# Reading a nanobody interface on an excisionase family protein

One leucine stands out on the target, an excisionase family DNA binding domain-containing protein. It sits in a helix, and two of the starting nanobody's three binding loops, CDR1 and CDR3, converge on it. All structures and binding outcomes described here are computed predictions rather than measurements.

Target sequence: MDRLQEIMMAAENVTFSKNQSSALVGGRRRLERLAAEKKIAFIKTTDKKNGRWECKGSDVLRYAIPQNYTRA

Starting nanobody: QVQLQESGGGLVQPGGSLRLSCAASGFTSNTLVDSWVRQAPGEGREWVSSILVPDGFTYYADSVKGRFTIARDNVKNTLYLLMDSLKSDDTAVYYCARVSTDLDGTSVSWGQGTQVTVSS

Here is the predicted structure of the unmutated complex.
């Protein structure tokens, strides 16, 4: 079983908020770029300008970086 | 290498309860998600529940929601699954899984499994 399949199986239906996802992937700029490239799926839960995101957990975890090495 | 070991499985009647435990030994850095995944005889693995380690948010499969509770004891570094109102469909080997990340990327560590059998 490859790494992505294991992550998908272990974290099916897990979602992360925009803030959680940003912290996990090393910043909001990186999150927004990965989302624009369709590498991290998300839905907006409101229609407001700064609406809440629910990011697909397996996508976020695929691109997560170690928290002790979070970049500015 | 981290090793995960499940315990607490057994034979129980329908409507009964069990508590599964998952103890971690060895080193894991940047643990993000702890999960329970089960496998019934002759079937693929089925995700059951997850807990986000930093924040404590929990997620459940629809088939177990309201009956199962995932919990983590940070002092003992132990993951639990409290199973109530057990049904025959819950019969499976239950695995704990730990999703962690390092400089080489995100990976999953798996336990060896504990058998839960629900029968009259």

Residues are numbered sequentially along each chain, not by an antibody scheme, and that leucine is target Leu61. The nanobody's CDR2 reaches target Phe16 and Gln20, while its framework covers target Met9. Each mutant is made from, and compared with, the parent sequence, meaning the best design so far.

## Mutant 1: V33T+S35I+G105E

In CDR1, Val33 rests on target Leu61 and Ser35 hydrogen bonds to the backbone of target Ala10. CDR3 Gly105 grazes target Arg3.

The V33T+S35I+G105E variant should bind far less tightly than the parent sequence. No reliable pose emerges. Isoleucine cannot supply serine's side-chain hydrogen bond, a plausible cost, though any of these swaps could be responsible.

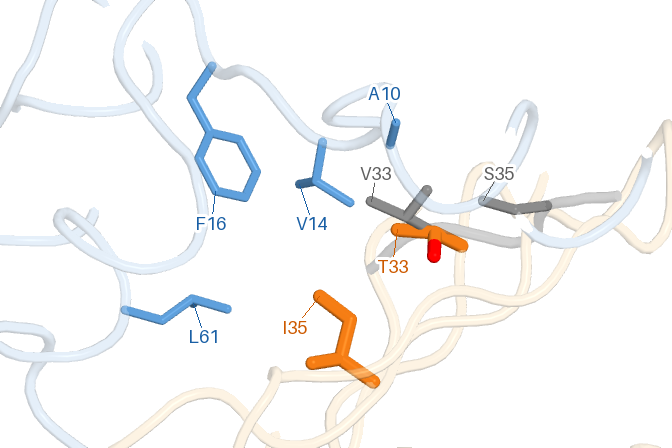
V33T and S35I near target Ala10, Val14, Phe16 and Leu61, with old side chains gray, new ones orange and target residues blue. The close-ups each come from a single predicted structure, whose polar contacts are dashed; the text follows the consensus of the predictions, so the two can differ.

## Mutant 2: F57S

Phe57, in CDR2, has no lasting contact with the target.

My prediction is that F57S strengthens binding, and it joins the parent sequence. Ser57 finds no steady partner in this model either, but binder Leu52 gains contact with target Val14. Removing an idle aromatic ring may let the loop settle closer.

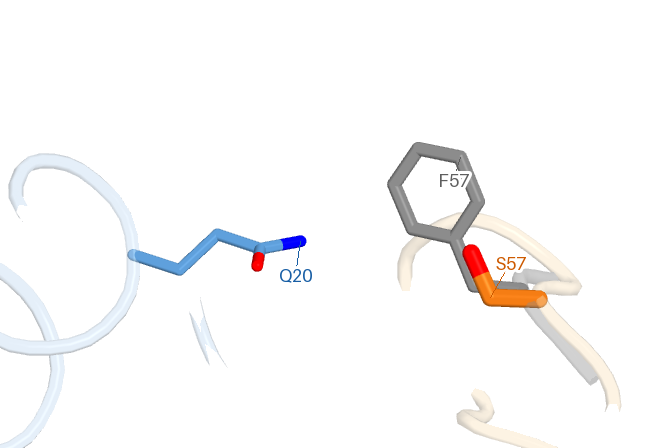
F57S beside target Gln20.

## Mutant 3: S35Q+Y59G+A97S

CDR1 Ser35 bonds to the backbone of target Ala10, a residue that CDR3 Ala97 only brushes. CDR2 Tyr59 lies against target Val14 and hydrogen bonds to Thr15.

The binder bearing S35Q+Y59G+A97S is predicted to engage the target far less tightly than the parent sequence does. Its placement is uncertain. Glycine discards tyrosine's ring and hydroxyl, and glutamine may be too long for serine's niche, but the effects cannot be separated.

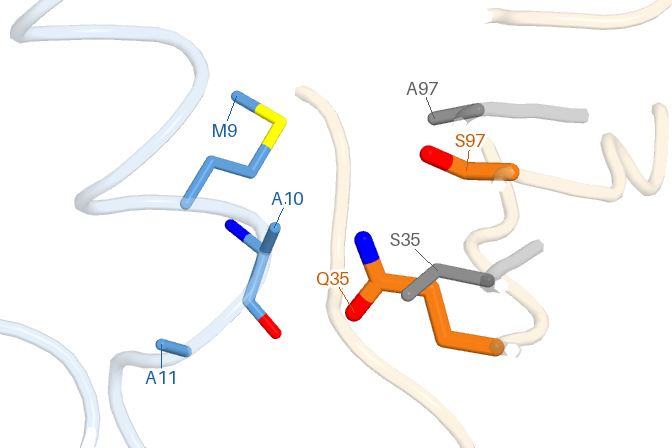
S35Q and A97S near target Met9, Ala10 and Ala11.

## Mutant 4: S100T+T101R+T106Y

In CDR3, Ser100 has no steady partner and Thr101 skims target Ala64, Ile65 and Pro66. Binder Thr106 packs against target Ile7 and Leu61, bonds to the latter's backbone, and uses its own backbone to bond to target Arg3.

With S100T+T101R+T106Y in place, the target is expected to be engaged about as well as by the parent sequence, which stays. Binder Arg101 bonds to target Ala23, Ile65 and Gln67, and binder Tyr106 adds packing on target Arg3. Binder Leu32 and Val33 both leave target Leu61, however, which may cancel the gains.

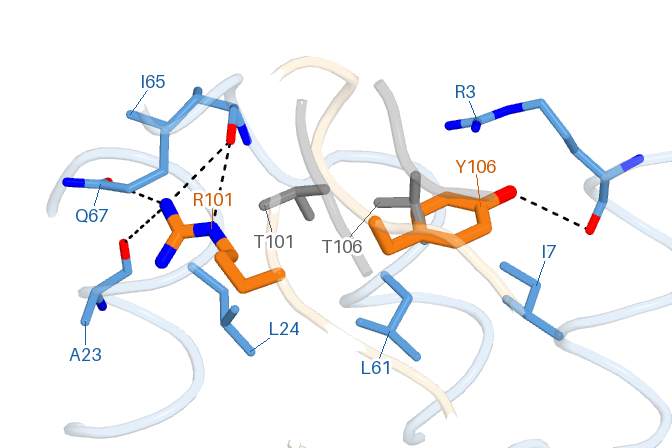
T106Y and T101R among target Arg3, Ile7, Ala23, Leu61, Ile65 and Gln67.

## Mutant 5: N30L

In the current parent sequence, CDR1 Asn30 touches and hydrogen bonds to target Asn68.

The N30L variant is expected to bind less tightly than the parent sequence. Leu30 holds no steady contact, and binder Val33 slips off target Leu61. Leucine is similar in size but lacks the amide, so polarity probably matters here.

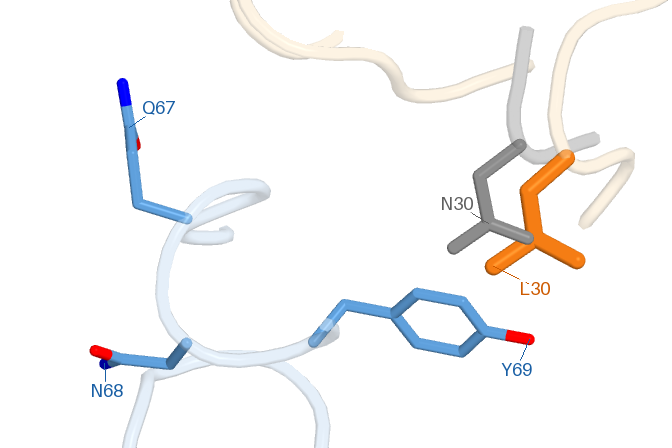
N30L near target Gln67, Asn68 and Tyr69.

## Mutant 6: V33I+T106Y

CDR1 Val33 leans on target Leu61, while CDR3 Thr106 contacts target Arg3, Ile7 and Leu61.

I expect that V33I+T106Y strengthens binding, and both swaps are carried forward. Ile33 reaches target Val14 and Phe16, and Tyr106 adds packing and a hydrogen bond at target Arg3. Binder Asp102 also pairs backbones with target Gln67. Isoleucine's extra carbon may fill the hydrophobic patch better, although neither swap is tested alone.

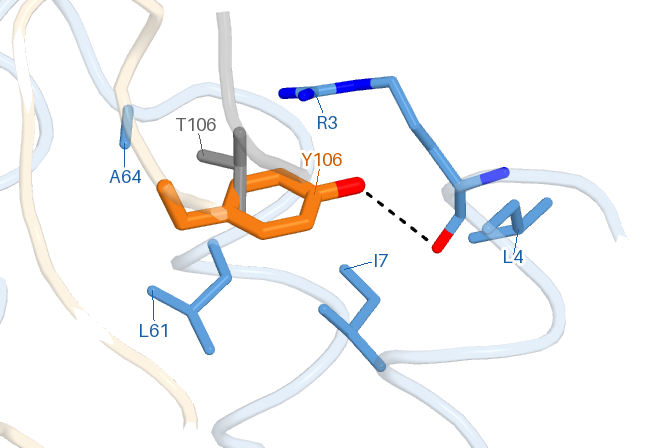
T106Y among target Arg3, Leu4, Ile7, Leu61 and Ala64.

## Mutant 7: P54L

Pro54 sits in CDR2 without a steady target partner.

The binder bearing P54L is predicted to engage the target far less tightly than the parent sequence does. Leu54 finds no partner either. Binder Tyr106 trades contacts with target Arg3 for Leu24 and Ala64, and binder Asp102 loses its bond to target Gln67. Local contacts do not explain the drop; replacing rigid proline may alter how this binder sits.

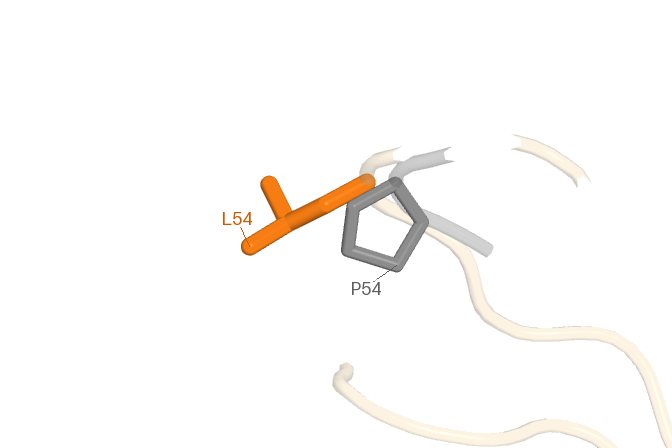
P54L, with no target residue close enough to draw.

## Mutant 8: P54L+D102V+Y106T

CDR2 Pro54 has no steady contact. In CDR3, Asp102 pairs backbones with target Gln67 and touches target Tyr69, while Tyr106 covers target Arg3, Ile7 and Leu61.

With P54L+D102V+Y106T in place, the target is predicted to be engaged better, and this becomes the parent sequence. The pose shifts. Leu54 now meets target Ala23 and Tyr69, Val102 grazes target Arg3, and Thr106 regains its bond to the backbone of target Leu61. Binder Asn30 picks up target Pro66 and Gln67. Since P54L alone fares poorly, its value apparently depends on the accompanying CDR3 swaps.

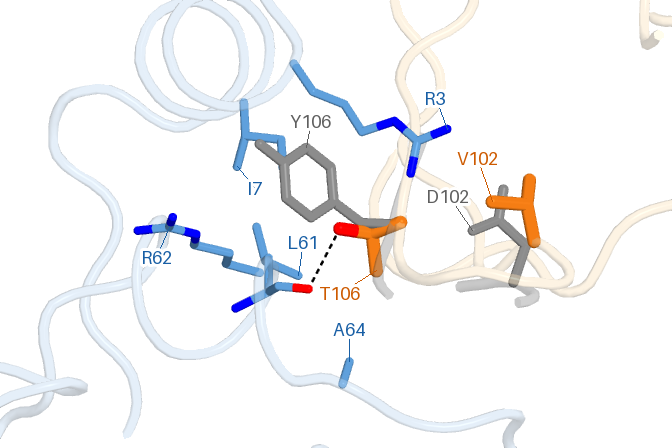
Y106T and D102V near target Arg3, Ile7 and Leu61, with the old binder laid onto the new pose.

## Mutant 9: L32M+V108H

CDR1 Leu32 nestles against target Leu61, Ala64 and Gln67, and CDR3 Val108 against target Glu6 and Ile7.

The L32M+V108H variant should, by prediction, bind far less tightly than the parent sequence. Met32 exchanges target Gln67 for Tyr69 and His108 adds target Arg3, but binder Asn30 loses target Pro66 and Gln67. Either longer side chain might nudge CDR1 out of position.

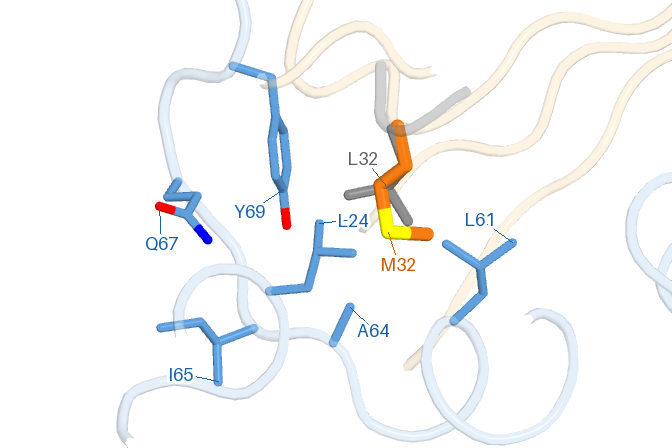
L32M among target Leu61, Ala64, Gln67 and Tyr69.

## Mutant 10: L54I+T101R

CDR2 Leu54 contacts target Ala23 and Tyr69, and CDR3 Thr101 contacts target Ile65 and Pro66.

My prediction is that L54I+T101R weakens binding. Ile54 touches target Leu24 instead, while Arg101 keeps threonine's partners and bonds to the backbone of target Ala64. Isoleucine branches closer to the backbone than leucine does, and the altered fit may outweigh the added bond.

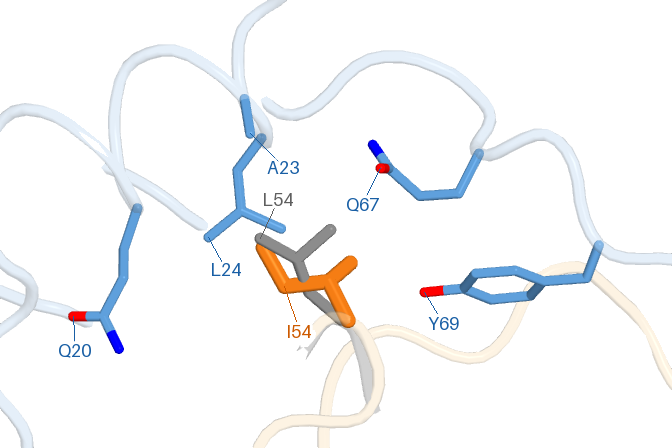
L54I near target Ala23, Leu24 and Tyr69.

## Mutant 11: S35V+V99N

CDR1 Ser35 touches target Ala10 and bonds to its backbone. CDR3 Val99 lightly contacts target Ala10 and Leu61.

The binder bearing S35V+V99N is modelled as engaging the target far less tightly than the parent sequence does. Val35 has no steady contact, Asn99 only skims target Ile7 and Leu61, and framework Trp47 loses its own bond to target Ala10. Both removing a hydroxyl and placing an amide beside hydrophobic residues could be costly.

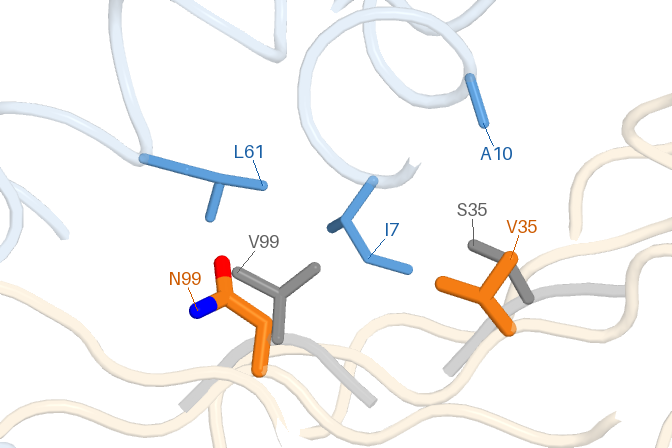
S35V and V99N near target Ile7, Ala10 and Leu61.

## Mutant 12: L52F+S57L

In CDR2, Leu52 fits against target Phe16, Gln20 and Leu24, and Ser57 now hydrogen bonds to target Gln20.

With L52F+S57L in place, the target is expected to be engaged far worse than by the parent sequence. There is no trustworthy pose to inspect. Phenylalanine may overfill leucine's space, while Leu57 forfeits a hydroxyl and restores greasy bulk where serine earlier outranks phenylalanine.

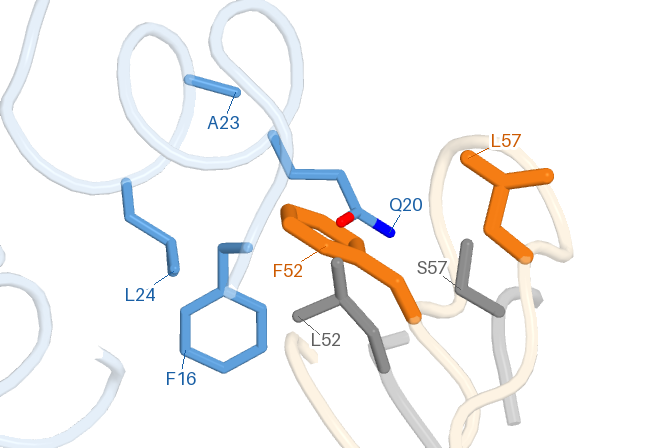
L52F and S57L near target Phe16, Gln20, Ala23 and Leu24.

## Mutant 13: D55W

CDR2 Asp55 hydrogen bonds to Gln20 on a target helix.

The D55W variant is predicted to bind far less tightly than the parent sequence. Trp55 spreads over target Phe16, Gln20 and Leu24 without that bond, and CDR1 loses contacts with target Ala64, Gln67 and Tyr69. The large ring probably buys its packing at the expense of the wider fit.

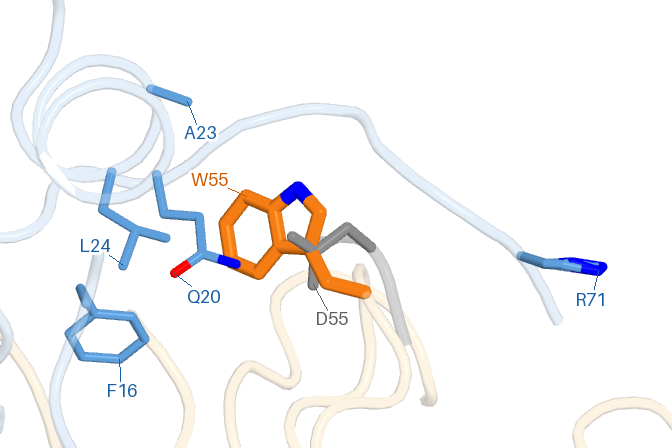
D55W among target Phe16, Gln20, Ala23 and Leu24.

## Mutant 14: T31V+L54I+T106L

The backbone of CDR1 Thr31 bonds to target Tyr69, and CDR2 Leu54 touches target Ala23 and Tyr69. CDR3 Thr106 bonds to target Arg3 and Leu61.

I expect that T31V+L54I+T106L weakens binding greatly. In a shifted pose, Val31 loses contact and Ile54 merely brushes target Gln20. Leu106 packs against target Ile7, Leu61 and Ala64 but lacks the Leu61 bond, and binder Asn30 leaves target Pro66 and Gln67. The added packing seems a poor exchange for these anchors.

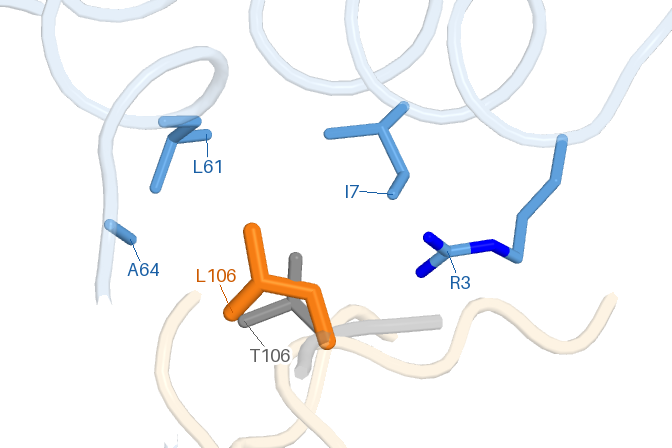
T106L near target Arg3, Ile7, Leu61 and Ala64, with the old binder laid onto the new pose.

## Mutant 15: D55S+T101A+V102D

CDR2 Asp55 bonds to target Gln20. In CDR3, Thr101 rests on target Ile65 and Pro66, and Val102 grazes target Arg3.

The binder bearing D55S+T101A+V102D is computed to engage the target far less tightly than the parent sequence does. Ser55 hardly reaches target Gln20, Ala101 moves to target Tyr69, and Asp102 skims target Pro66. Binder Asn30 again loses its partners. The shortened side chains may loosen two loops at once.

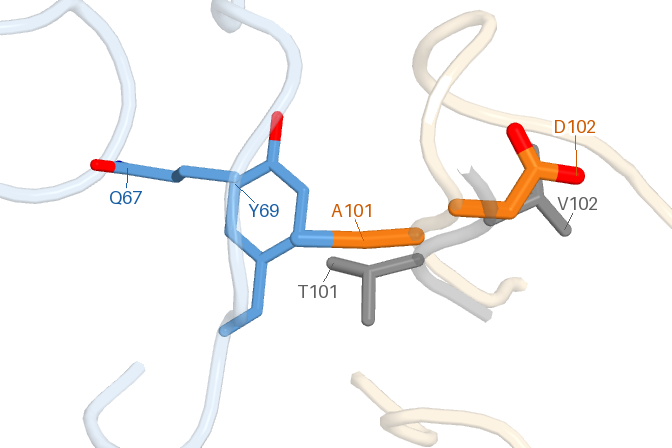
T101A and V102D near target Gln67 and Tyr69, with the old binder laid onto the new pose.

## Mutant 16: L54H+T101R+T106L

CDR2 Leu54 meets target Ala23 and Tyr69. In CDR3, Thr101 touches target Ile65 and Pro66, and Thr106 bonds to target Arg3 and Leu61.

With L54H+T101R+T106L in place, predicted engagement is far worse than with the parent sequence. His54 just grazes target Ala23, and Arg101 retains only target Pro66. Leu106 lies on target Ile7, Leu61 and Arg62 without threonine's hydrogen bonds. Every position gives something up, so the cost may be shared.

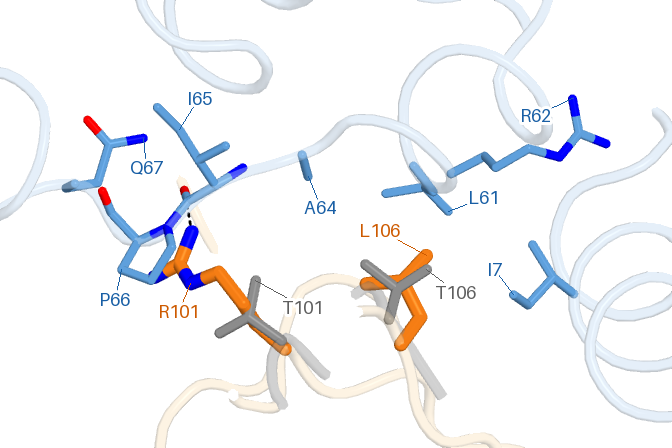
T106L and T101R among target Ile7, Leu61, Arg62, Ile65 and Pro66.

## Mutant 17: T101N+T106V

Both swaps replace CDR3 threonines: Thr101, against target Ile65 and Pro66, and Thr106, bonded to target Arg3 and Leu61.

The T101N+T106V variant is expected to bind less tightly than the parent sequence. Asn101 bonds to the backbone of target Ile65. Val106 packs against target Ile7 and Leu61 and keeps only the Arg3 bond, while CDR1 loses bonds to target Gln67 and Tyr69. Valine mimics threonine's shape, so its missing hydroxyl is a suspect, though T101N may contribute.

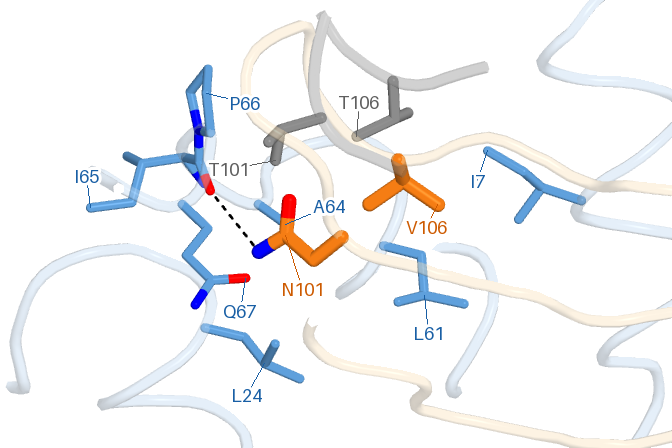
T106V and T101N among target Ile7, Leu61, Ile65 and Pro66.

## Mutant 18: S35T+S57K+T101S

CDR1 Ser35 bonds to target Ala10, and CDR2 Ser57 to target Gln20. CDR3 Thr101 sits on target Ile65 and Pro66.

My prediction is that S35T+S57K+T101S weakens binding. Thr35 preserves serine's contacts, but Lys57 and Ser101 only brush the target, and binder Asp104 loses its salt bridge to target Arg3. The contacts suggest that positions 57 and 101 bear the cost, without isolating either.

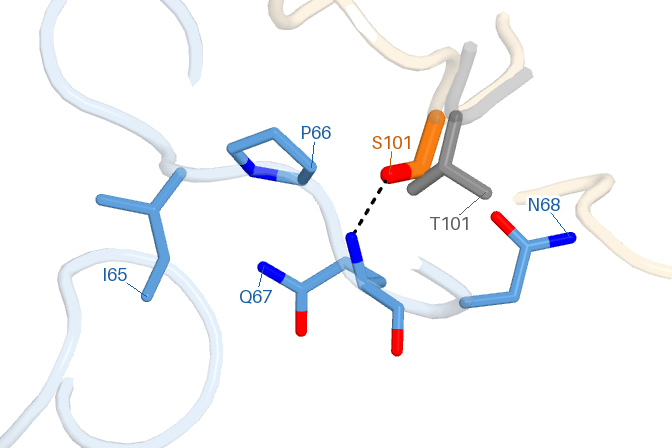
T101S near target Ile65, Pro66, Gln67 and Asn68, with the old binder laid onto the new pose.

## The resulting design

Mutant 8 is the best overall. It carries V33I+P54L+F57S+D102V relative to the start, with position 106 back at threonine. It is predicted to bind far better than the starting nanobody, and its modelled interface is confident.

Final sequence: QVQLQESGGGLVQPGGSLRLSCAASGFTSNTLIDSWVRQAPGEGREWVSSILVLDGSTYYADSVKGRFTIARDNVKNTLYLLMDSLKSDDTAVYYCARVSTVLDGTSVSWGQGTQVTVSS

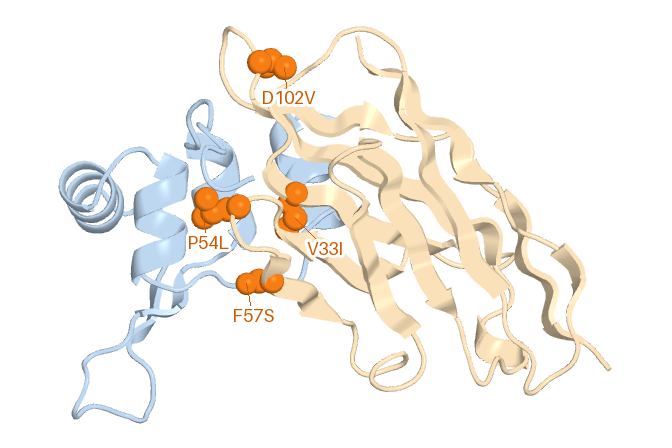
The whole final complex, with the target pale blue, the binder pale orange and side chains that differ from the start as orange spheres.

## What this target wants from a binder

The predictions favor medium-sized aliphatic side chains on the target's hydrophobic surface: binder Leu32, Ile33 and Leu52 together cover target Val14, Phe16, Leu24 and Leu61. Binder Leu54 extends this packing to target Ala23 and Tyr69, but is favored only alongside Val102 and Thr106. Framework Arg45, Trp47 and Trp110 also contact the target, though they are never varied.

Around that core, the predictions favor compact hydrogen bonding residues. Binder Ser35 and Thr106 reach the target backbone at Ala10 and Leu61, binder Asp55 and Ser57 share target Gln20, and binder Asn30 holds target Gln67. Binder Thr101 fits against target Ile65 and Pro66, and acidic Asp104 pairs with target Arg3.

They disfavor leucine at binder position 30, tryptophan at 55 and bulk at 57. Less certainly, because the swaps come in groups, they also disfavor enlarging positions 52 or 108 and losing the hydroxyl at 35 or 106. Extra local contact is generally a poor trade when it pulls CDR1 from the target loop running from Pro66 to Tyr69.